# Swap by swap: a nanobody against an Ichthyocystis protein

The target was a putative glutathione-S-transferase from Ichthyocystis.

Target sequence: MIEICSEEFPLGTVIALEELSVPYKIVKRVTNEKSLPPINYKQCYIVDTAPSGSTDHIYVHGSCAILEYLSDKYRMLIPDNYLDLLDTKQWLYWYCSYLEPFMPGIMGLSPLSIDKSSLLDRFSKINRQLERKKFLARLYSIADIVFYTAYKRFRQAYSDHSHYYSNLEEWMSTIEKRPAAVRAIEKAAASSH

Starting nanobody, numbered sequentially like the target: QVQLQESGGGLVQAGGSLRLSCAASGNIDSIYIMGWYRQAPGKERELVAGINSRGVTRYADSVKGRFTISRDNAKNTVYLQMNSLKPEDTAVYYCAVGSYTGGFDEGDYDYWGQGTQVTVSS

Modelled complex:
């Protein structure tokens, strides 16, 4: 069983688990966070109570590590040939290095630690990279899932800028139409009651 | 461009077996998913079975336990072994291949075969 521990609705992890058709539940752990592995800013982690090759539960922290763990365990959402895998990983690690640190500021949970023009420039470059491309890498992957959640938040915070990012808008529409994304978004809406 | 060549369809009595094959050729360097869909007259096309390059499989509930999908990655060929056939299995069967690493949704397949008729008489 995959258990997700998160303060915010974990949209990216839920999209991935819906794509994988893997049973999961979202749990709240408000009183015993100190009994978990060291907590970083994210506070989002998963517990795998039935890991491959172990009788112990596995705790995975961080959005990128969670998505890599799931794709490796279930053998989906990440390519298995060397060049496509490298392409996917470069996008995934770019997100975690150059975009993820600013997501709390974008969501209004903390002050933005990068000036607005630099953030807009990063999305402008991603938008250019998506010209005539269906996905960030050659193949649909966990990179698209995590970037989709980032762009969705950015678009909500900077709605006046969406008309400058036509490739990102088209790409986002492609991801949102996927049945797994539809189910995950519906669960997110239901959980906000 | 990818070309798909299907074979193995035909007429069979209920309870019988057939084996479908589909070989992919052309620009095949990243075929990740392969699968079989079917369409009966007046019905929507539906998934029968899918398989990815790592051996993960998916089956429609109606064929689970009777049909087996397999693939030969070296030959870029997908097979569907159909056992215990029923008249309800009568349809045109389409081979499909795609480069997506996601699930087995119909939209994940980029190339489709011409279809082969399977007819199961009662």
């Amino acid at each position: 069983m995959i258990e997700i521990c998160s303060e915010e609705f974990p949209l990216g992890t839920v999209i991935a688990l819906e794509e994988l058709s893997v049973p999961y539940k979202i749990v709240k752990r408000v009183t015993n966070e100190k009994s978990l592995p060291p907590i970083n800013y994210k506070q989002c982690y998963i517990v795998d109570t039935a890991p491959s090759g172990s009788t112990d539960h596995i705790y995975v922290h961080g959005s990128c590590a969670i998505l890599e763990y799931l794709s490796d365990k279930y053998r989906m959402l990440i390519p298995d040939n060397y060049l496509d895998l490298l392409d996917t990983k470069q996008w995934l690690y770019w997100y975690c290095s150059y975009l993820e640190p600013f997501m709390p500021g974008i969501m209004g949970l903390s002050p933005l630690s990068i000036d607005k023009s630099s953030l807009l420039d990063r999305f402008s470059k991603i938008n250019r990279q998506l010209e005539r491309k269906k996905f960030l890498a050659r193949l649909y992957s966990i990179a698209d899932i995590v970037f989709y959640t980032a762009y969705k938040r950015f678009r909500q915070a900077y709605s006046d800028h969406s008309h400058y990012y036509s490739n990102l808008e088209e790409w986002m529409s492609t991801i949102e139409k996927r049945p797994a994304a539809v189910r995950a978004i519906e669960k997110a809406a239901a959980s906000s009651h | 461009q990818v070309q798909l060549q299907e074979s193995g369809g035909g007429l069979v009595q209920a309870g019988g077996s057939l084996r479908l094959s589909c070989a992919a050729s052309g620009n095949i360097d990243s075929i990740y998913i392969m699968g079989w869909y079917r369409q009966a007259p007046g019905k929507e096309r539906e998934l029968v079975a899918g398989i990815n390059s790592r051996g993960v499989t998916r089956y429609a509930d109606s064929v689970k336990g009777r049909f087996t999908i397999s693939r030969d990655n070296a030959k870029n060929t997908v097979y569907l072994q159909m056992n215990s056939l029923k008249p309800e299995d009568t349809a045109v069967y389409y081979c499909a291949v795609g480069s997506y690493t996601g699930g087995f949704d119909e939209g994940d397949y980029d190339y489709w075969g011409q279809g082969t008729q399977v007819t199961v008489s009662s």

All structures and binding effects described here were computed, and only experiments could confirm them.

## Round 1: p.Ser99Arg, p.Phe104Ala, p.Asp108Phe

With p.Ser99Arg, p.Phe104Ala and p.Asp108Phe, the predicted association with the target deteriorated. In the binder's CDR3 loop, Ser99 had only grazed target Leu139, and Phe104 target Met76, whereas Asp108 had formed a salt bridge with target Arg178. Phenylalanine cannot supply that negative charge, but the variant could not be placed reliably, and no single swap could be blamed.

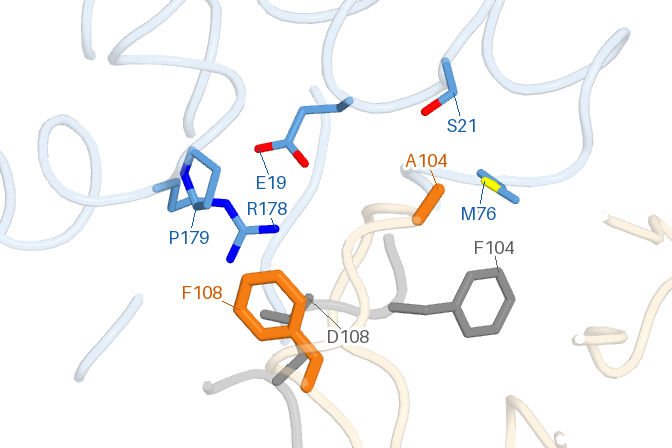
The p.Phe104Ala and p.Asp108Phe swaps, with old side chains in gray, new ones in orange, and target residues including Met76 and Arg178 in blue. In every panel, a dashed line is a polar contact in that particular model; the description keeps to bonds found in a majority of the models.

## Round 2: p.Ser30Gln, p.Arg54Glu, p.Thr101His

Predicted binding deteriorated after p.Ser30Gln, p.Arg54Glu and p.Thr101His. Binder Ser30 in CDR1 had hydrogen-bonded to target Arg138, and Arg54 in CDR2 had rested against target Arg75 and Asp80. Thr101 in CDR3 had nestled among target Leu77, Pro79 and Leu139, hydrogen-bonding to the target backbone at Leu77 and Tyr140. Histidine may have been too bulky there, although the new contacts were uncertain.

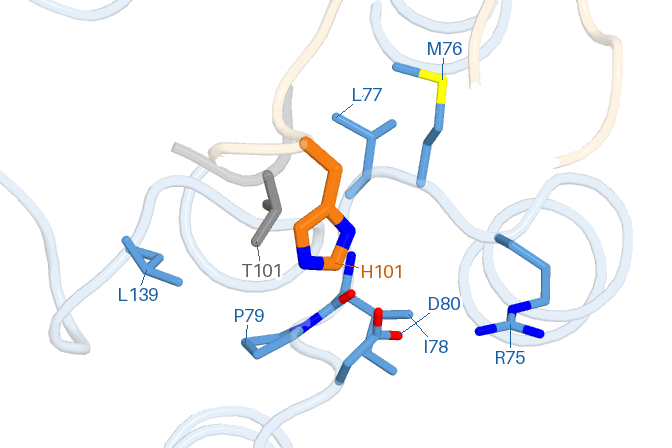
The p.Thr101His swap beside target Leu77, Pro79 and Leu139.

## Round 3: p.Arg58Lys, p.Thr101Ser, p.Asp108Leu

Together, p.Arg58Lys, p.Thr101Ser and p.Asp108Leu were predicted to impair binding. Binder Arg58 in CDR2 had only brushed target Leu20, Ser21 and Met76. Serine kept the hydroxyl at position 101 but lacked threonine's methyl group for packing, while leucine removed the charge facing target Arg178. Either loss could have mattered, but no dependable complex emerged.

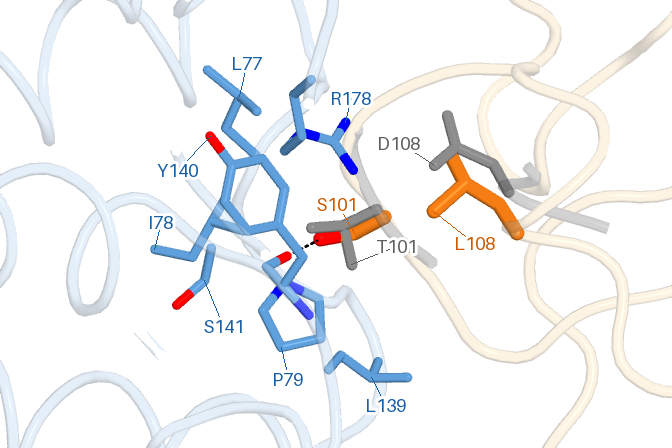
The p.Thr101Ser and p.Asp108Leu swaps with target Leu77, Leu139 and Arg178.

## Round 4: p.Asn52Tyr, p.Arg54Tyr, p.Thr101Val

Engineered into the running best, p.Asn52Tyr, p.Arg54Tyr and p.Thr101Val loosened predicted binding. Binder Asn52 had hydrogen-bonded to the backbone of target Arg75, and two tyrosine rings may have crowded this part of CDR2. Valine mimics threonine's shape but has no hydroxyl for hydrogen bonding. With the binder's position unresolved, both explanations remained tentative.

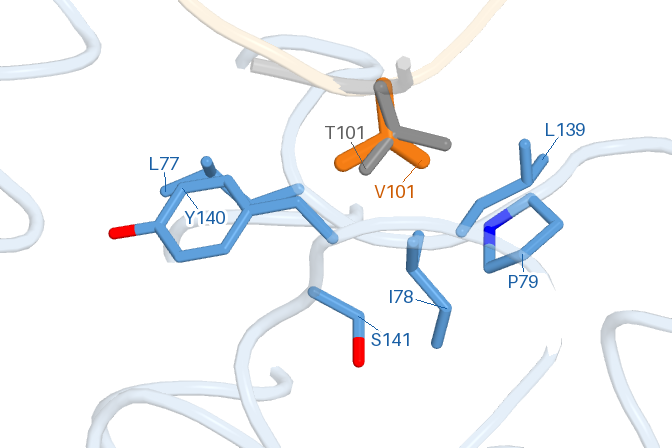
The p.Thr101Val swap among target Leu77, Pro79, Leu139 and Tyr140.

## Round 5: p.Ser30Asp, p.Arg54Asp, p.Phe104Met

With p.Ser30Asp, p.Arg54Asp and p.Phe104Met, the modelled association weakened. Acids at binder positions 30 and 54 might look complementary to target Arg138 and Arg75, but position 54 also adjoined target Asp80, which could repel an aspartate. Binder Phe104 had little contact to lose. There was no trustworthy structure against which to check this reading.

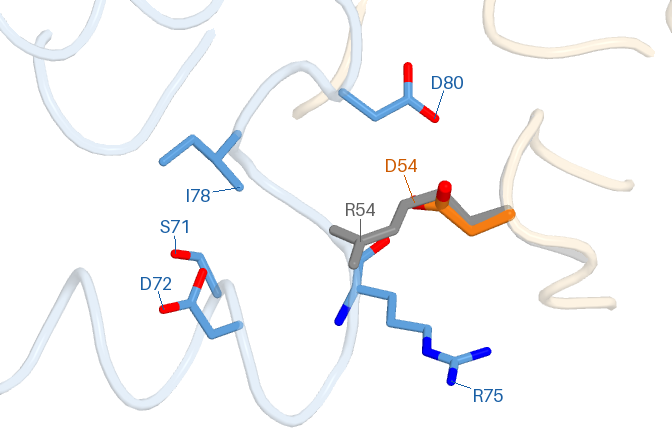
The p.Arg54Asp swap laid onto the earlier design's pose, near target Arg75 and Asp80.

## Round 6: p.Ser53Tyr, p.Gly103Ser, p.Phe104Leu

Computed binding declined after p.Ser53Tyr, p.Gly103Ser and p.Phe104Leu. Binder Ser53 had hydrogen-bonded to target Asp80, while binder Gly103 and Phe104 had skimmed the surface around target Met76. Extra bulk in CDR2 or reduced flexibility in CDR3 could have been responsible, but the variant's placement was unclear.

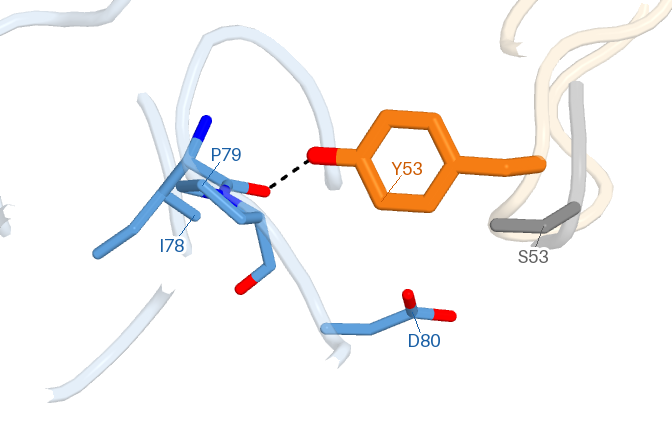
The p.Ser53Tyr swap beside target Ile78, Pro79 and Asp80.

## Round 7: p.Asp108Lys

On its own, p.Asp108Lys was predicted to impair binding. It replaced the acidic partner of target Arg178 with a positive side chain. Although the new geometry was uncertain, this isolated charge reversal suggested that the site preferred an acid, consistent with rounds 1 and 3. The starting design remained the running best.

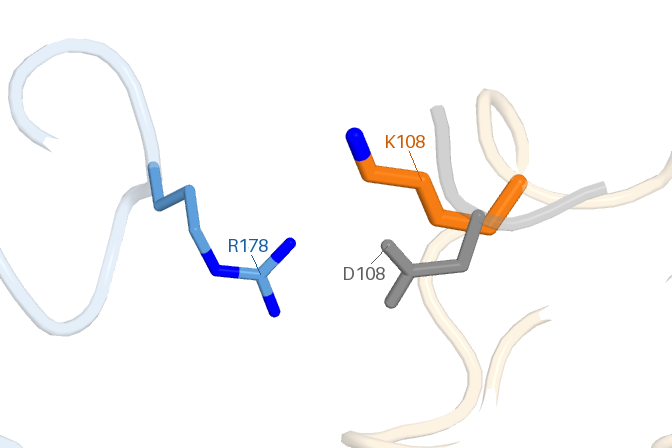
The p.Asp108Lys swap with target Arg178.

## Round 8: p.Tyr100Gly

Introduced into the running best, p.Tyr100Gly greatly tightened predicted binding. Tyr100 in the binder's CDR3 had hydrogen-bonded to target Lys134 and lain against both it and target Phe135. Glycine made no lasting contact, but elsewhere binder Tyr32 settled against target Pro79 and Leu139, and binder Arg54 gained a salt bridge with target Asp80.

Removing the ring, or freeing the backbone next to binder Thr101, plausibly let the loops seat better. A residue can make respectable contacts and still hold back the interface as a whole. This swap was carried forward.

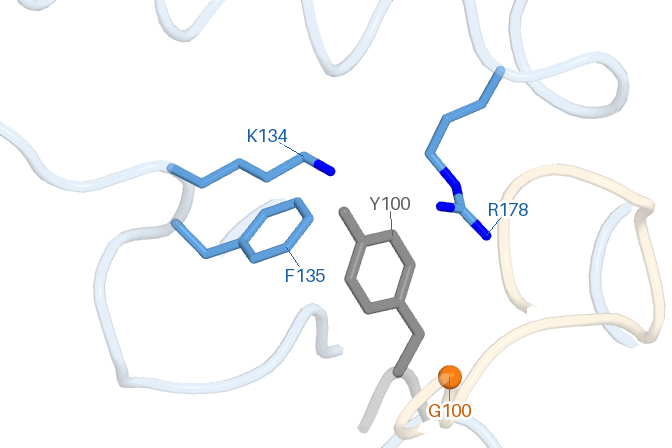
The p.Tyr100Gly swap with target Lys134, Phe135 and Arg178.

## Round 9: p.Ile31Asp, p.Gly98Ala, p.Asp110Glu

With p.Ile31Asp, p.Gly98Ala and p.Asp110Glu, the predicted association improved. In the binder's CDR1, Ile31 had made no persistent contact, whereas Asp31 packed against target Pro79, Asp80 and Leu139 and hydrogen-bonded to the target backbone at Asp80 and Asn81. A carboxylate suits exposed backbone NH groups, which may have outweighed the like charge of nearby target Asp84.

Binder Asp29 also gained a salt bridge with target Arg138, and binder Thr101 gained packing against target Ile78 and Pro79. In exchange, the binder lost its Tyr32 packing and Ser53 hydrogen bond. Positions 98 and 110 in CDR3 had no stable target contact before or after, but could have acted indirectly, so the credit belonged to the trio. All three were kept.

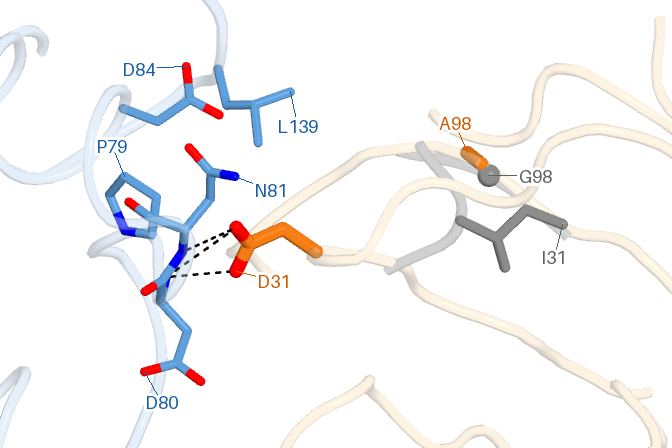
The p.Ile31Asp and p.Gly98Ala swaps, with the old binder laid onto the new pose, near target Pro79, Asp80, Asn81 and Leu139.

## Round 10: p.Asp31Glu

Modelled binding deteriorated after p.Asp31Glu. Glutamate retained the backbone hydrogen bonds, added packing against target Asn81 and no longer put its charge near target Asp84, while binder Phe104 gained contact with target Met76. These contacts did not explain the decline, though the longer side chain may have been costlier to hold in place. Asp31 stayed.

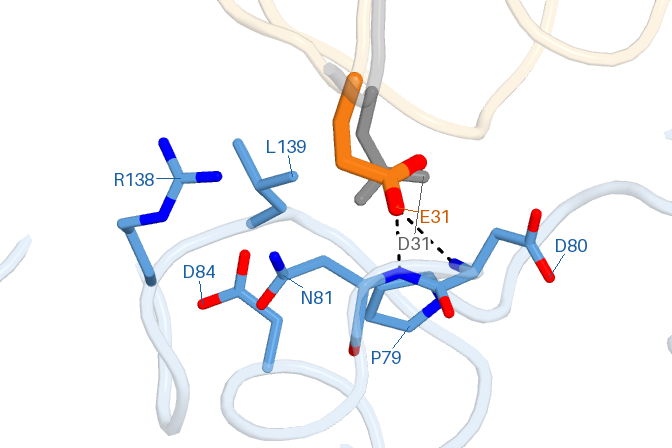
The p.Asp31Glu swap beside target Asp80, Asn81 and Asp84.

## Round 11: p.Arg54Trp

The p.Arg54Trp swap was predicted to impair binding severely. Tryptophan still lay against target Arg75 and Asp80, but lost arginine's salt bridge to Asp80 and its hydrogen bonds to the target backbone at Ile78 and Pro79. Binder Val56 also lost its packing against target Met76.

New contacts from binder Gly103 to target Glu19 and binder Phe104 to target Met76 did not compensate. Arginine, which was retained, apparently contributed through its charge and hydrogen-bond donors in a way that bulk could not replace.

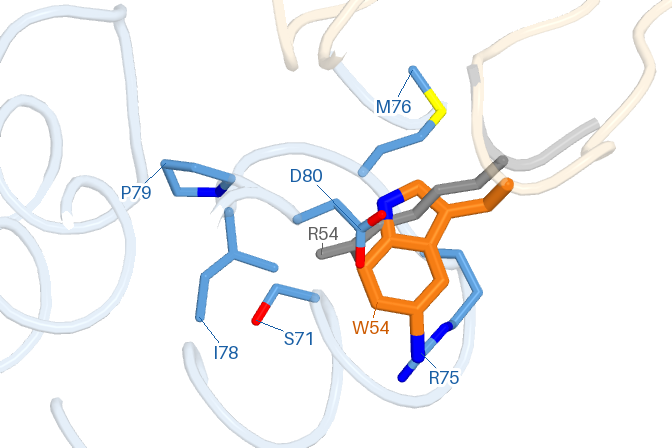
The p.Arg54Trp swap with target Arg75, Ile78, Pro79 and Asp80.

## Round 12: p.Gly102Val

Built into the running best, p.Gly102Val left predicted binding about the same. Gly102 in the binder's CDR3 had scarcely reached target Met76 and Leu77. Valine packed against both and against target Tyr140, and binder Phe104 also leaned on Met76. The patch seemed to have room for a small hydrophobic side chain, but the added contact brought no clear benefit, and the swap was not kept.

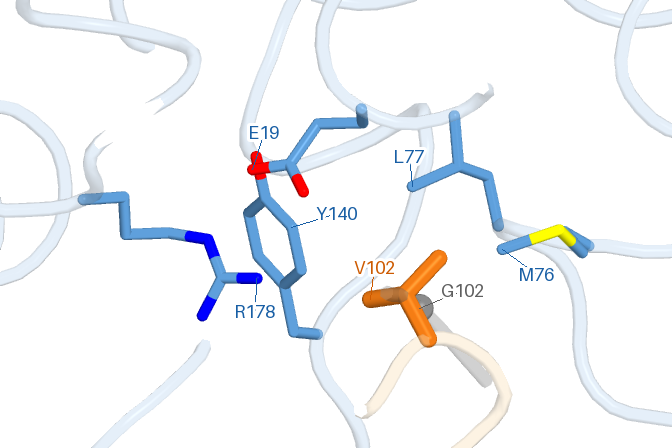
The p.Gly102Val swap among target Met76, Leu77 and Tyr140.

## Round 13: p.Tyr109Phe

With p.Tyr109Phe, the computed association improved. Neither residue at this CDR3 position touched the target consistently, so the contacts offered no explanation. Removing the hydroxyl may have altered how the loop sat against the rest of the nanobody. The variant became the running best.

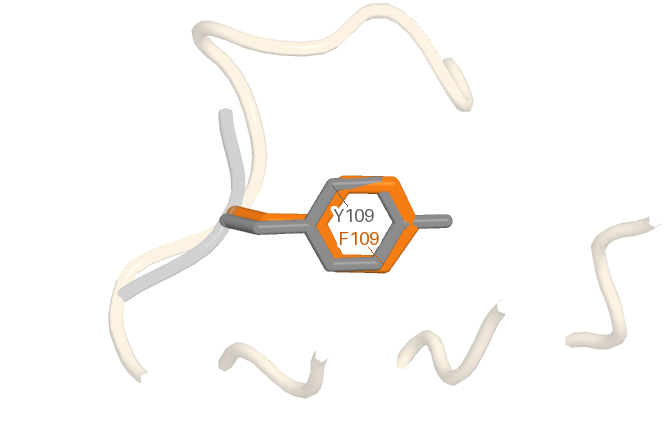
The p.Tyr109Phe swap, with no target residue close enough to be drawn.

## Round 14: p.Asn52Tyr, p.Arg54Glu, p.Asp105Met

Predicted binding deteriorated sharply after p.Asn52Tyr, p.Arg54Glu and p.Asp105Met. Binder Asp105 had touched target Pro179 near the like-charged target Glu19, so methionine might have eased a repulsion. However, the other swaps removed CDR2 side chains that bonded to the target backbone, and turned the partner of target Asp80 into an acid. These were plausible causes, though no reliable arrangement was found.

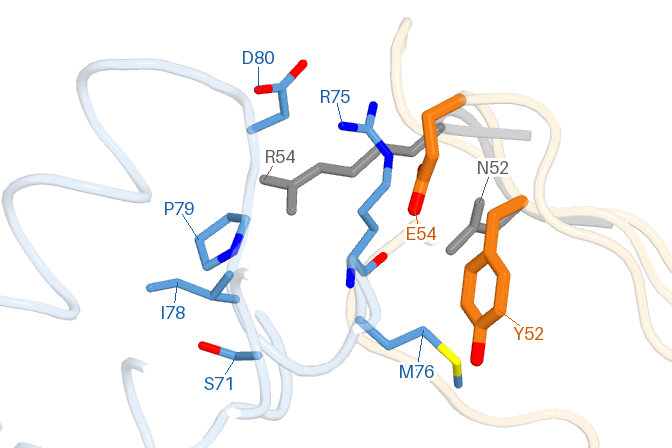
The p.Arg54Glu and p.Asn52Tyr swaps laid onto the earlier design's pose, near target Arg75 and Asp80.

## Round 15: p.Gly102Glu

The p.Gly102Glu swap was predicted to impair binding greatly. Glycine had lightly touched target Met76, Leu77 and Arg178, and the variant's contacts could not be established. Since valine had been tolerated, the trouble probably lay in fitting a longer, charged side chain into a largely nonpolar space, even with an arginine nearby.

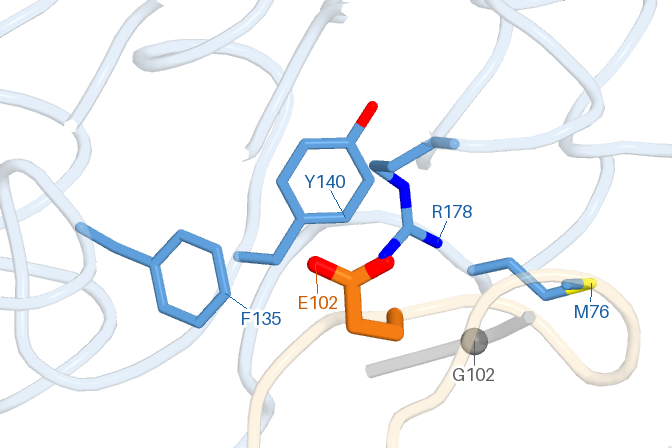
The p.Gly102Glu swap laid onto the earlier design's pose, with target Met76, Phe135, Tyr140 and Arg178.

## Round 16: p.Ser30Asp, p.Asn52Arg, p.Phe104Tyr

Engineered into the running best, p.Ser30Asp, p.Asn52Arg and p.Phe104Tyr greatly loosened modelled binding. Binder Ser30 had grazed target Asn81, and Asp30 found no regular partner. Binder Arg52 kept the bond to the backbone of target Arg75 and added a salt bridge with target Asp80. Binder Tyr104 packed against target Met76, while binder Ser53 and Gly103 gained hydrogen bonds.

Against those gains, binder Arg54 lost its packing against target Arg75 and its bonds to the target backbone at Ile78 and Pro79, and binder Asp31 brought its charge close to target Asp80. The new arginine may have displaced the better-placed Arg54, although it was never tested alone.

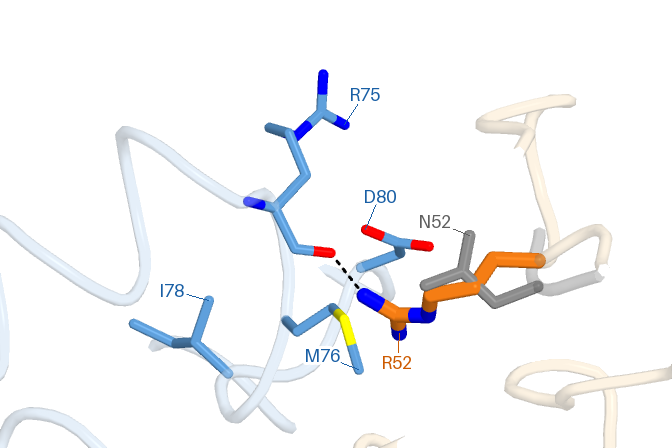
The p.Asn52Arg swap beside target Arg75, Ile78 and Asp80.

## Round 17: p.Arg58Lys, p.Thr101Phe, p.Gly102Ala

With p.Arg58Lys, p.Thr101Phe and p.Gly102Ala, the predicted association became far weaker. In the running best, binder Arg58 hydrogen-bonded to the backbone of target Leu20 and rested on target Ser21, contacts that the shorter lysine might miss. Phenylalanine probably overfilled the niche of binder Thr101, whereas alanine seemed a lesser suspect at a position that had accepted valine. No convincing complex was available to settle the matter, and the swaps were dropped.

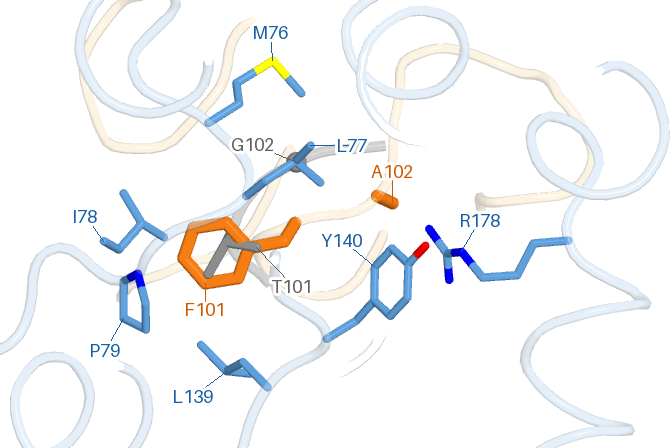
The p.Thr101Phe and p.Gly102Ala swaps with target Met76, Leu77, Pro79, Leu139 and Tyr140.

## The overall best design

The design from round 13 finished as the best, carrying p.Ile31Asp, p.Gly98Ala, p.Tyr100Gly, p.Tyr109Phe and p.Asp110Glu. It was predicted to bind far better than the starting nanobody, and its interface was modelled with confidence.

Final sequence: QVQLQESGGGLVQAGGSLRLSCAASGNIDSDYIMGWYRQAPGKERELVAGINSRGVTRYADSVKGRFTISRDNAKNTVYLQMNSLKPEDTAVYYCAVASGTGGFDEGDFEYWGQGTQVTVSS

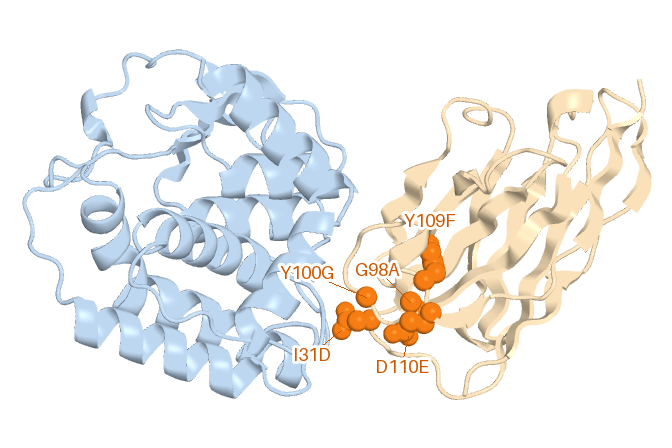
The whole final complex, with the target in pale blue, the binder in pale orange and the side chains that differ from the start as orange spheres.

## What this target wanted from a binder

The predictions favored a binder that gripped the target loop from Arg75 to Asn81, largely through hydrogen bonds to its backbone. At binder position 54 they favored arginine, which combined such bonds with a salt bridge to target Asp80, and at 31 they preferred the short aspartate to glutamate. Compact, polar Asn52 and Thr101 completed the binder's grip, although their replacements were only tested alongside other swaps.

Around this core, binder acids at 29 and 108 paired with target Arg138 and Arg178, respectively. Binder Val56 covered target Arg75 and Met76, Arg58 reached target Leu20 and Ser21, and Asp105 rested on target Pro179. The predictions also favored glycine over tyrosine at binder position 100 and phenylalanine over tyrosine at 109, though neither held a target contact.

They disfavored tryptophan at 54, glutamate at 102 and lysine at 108, as well as combinations that put an acid at 54 or bulky residues at 52 or 101. Extra contacts alone did not ensure better predicted binding, especially when binder Arg54 lost its hold on the target backbone.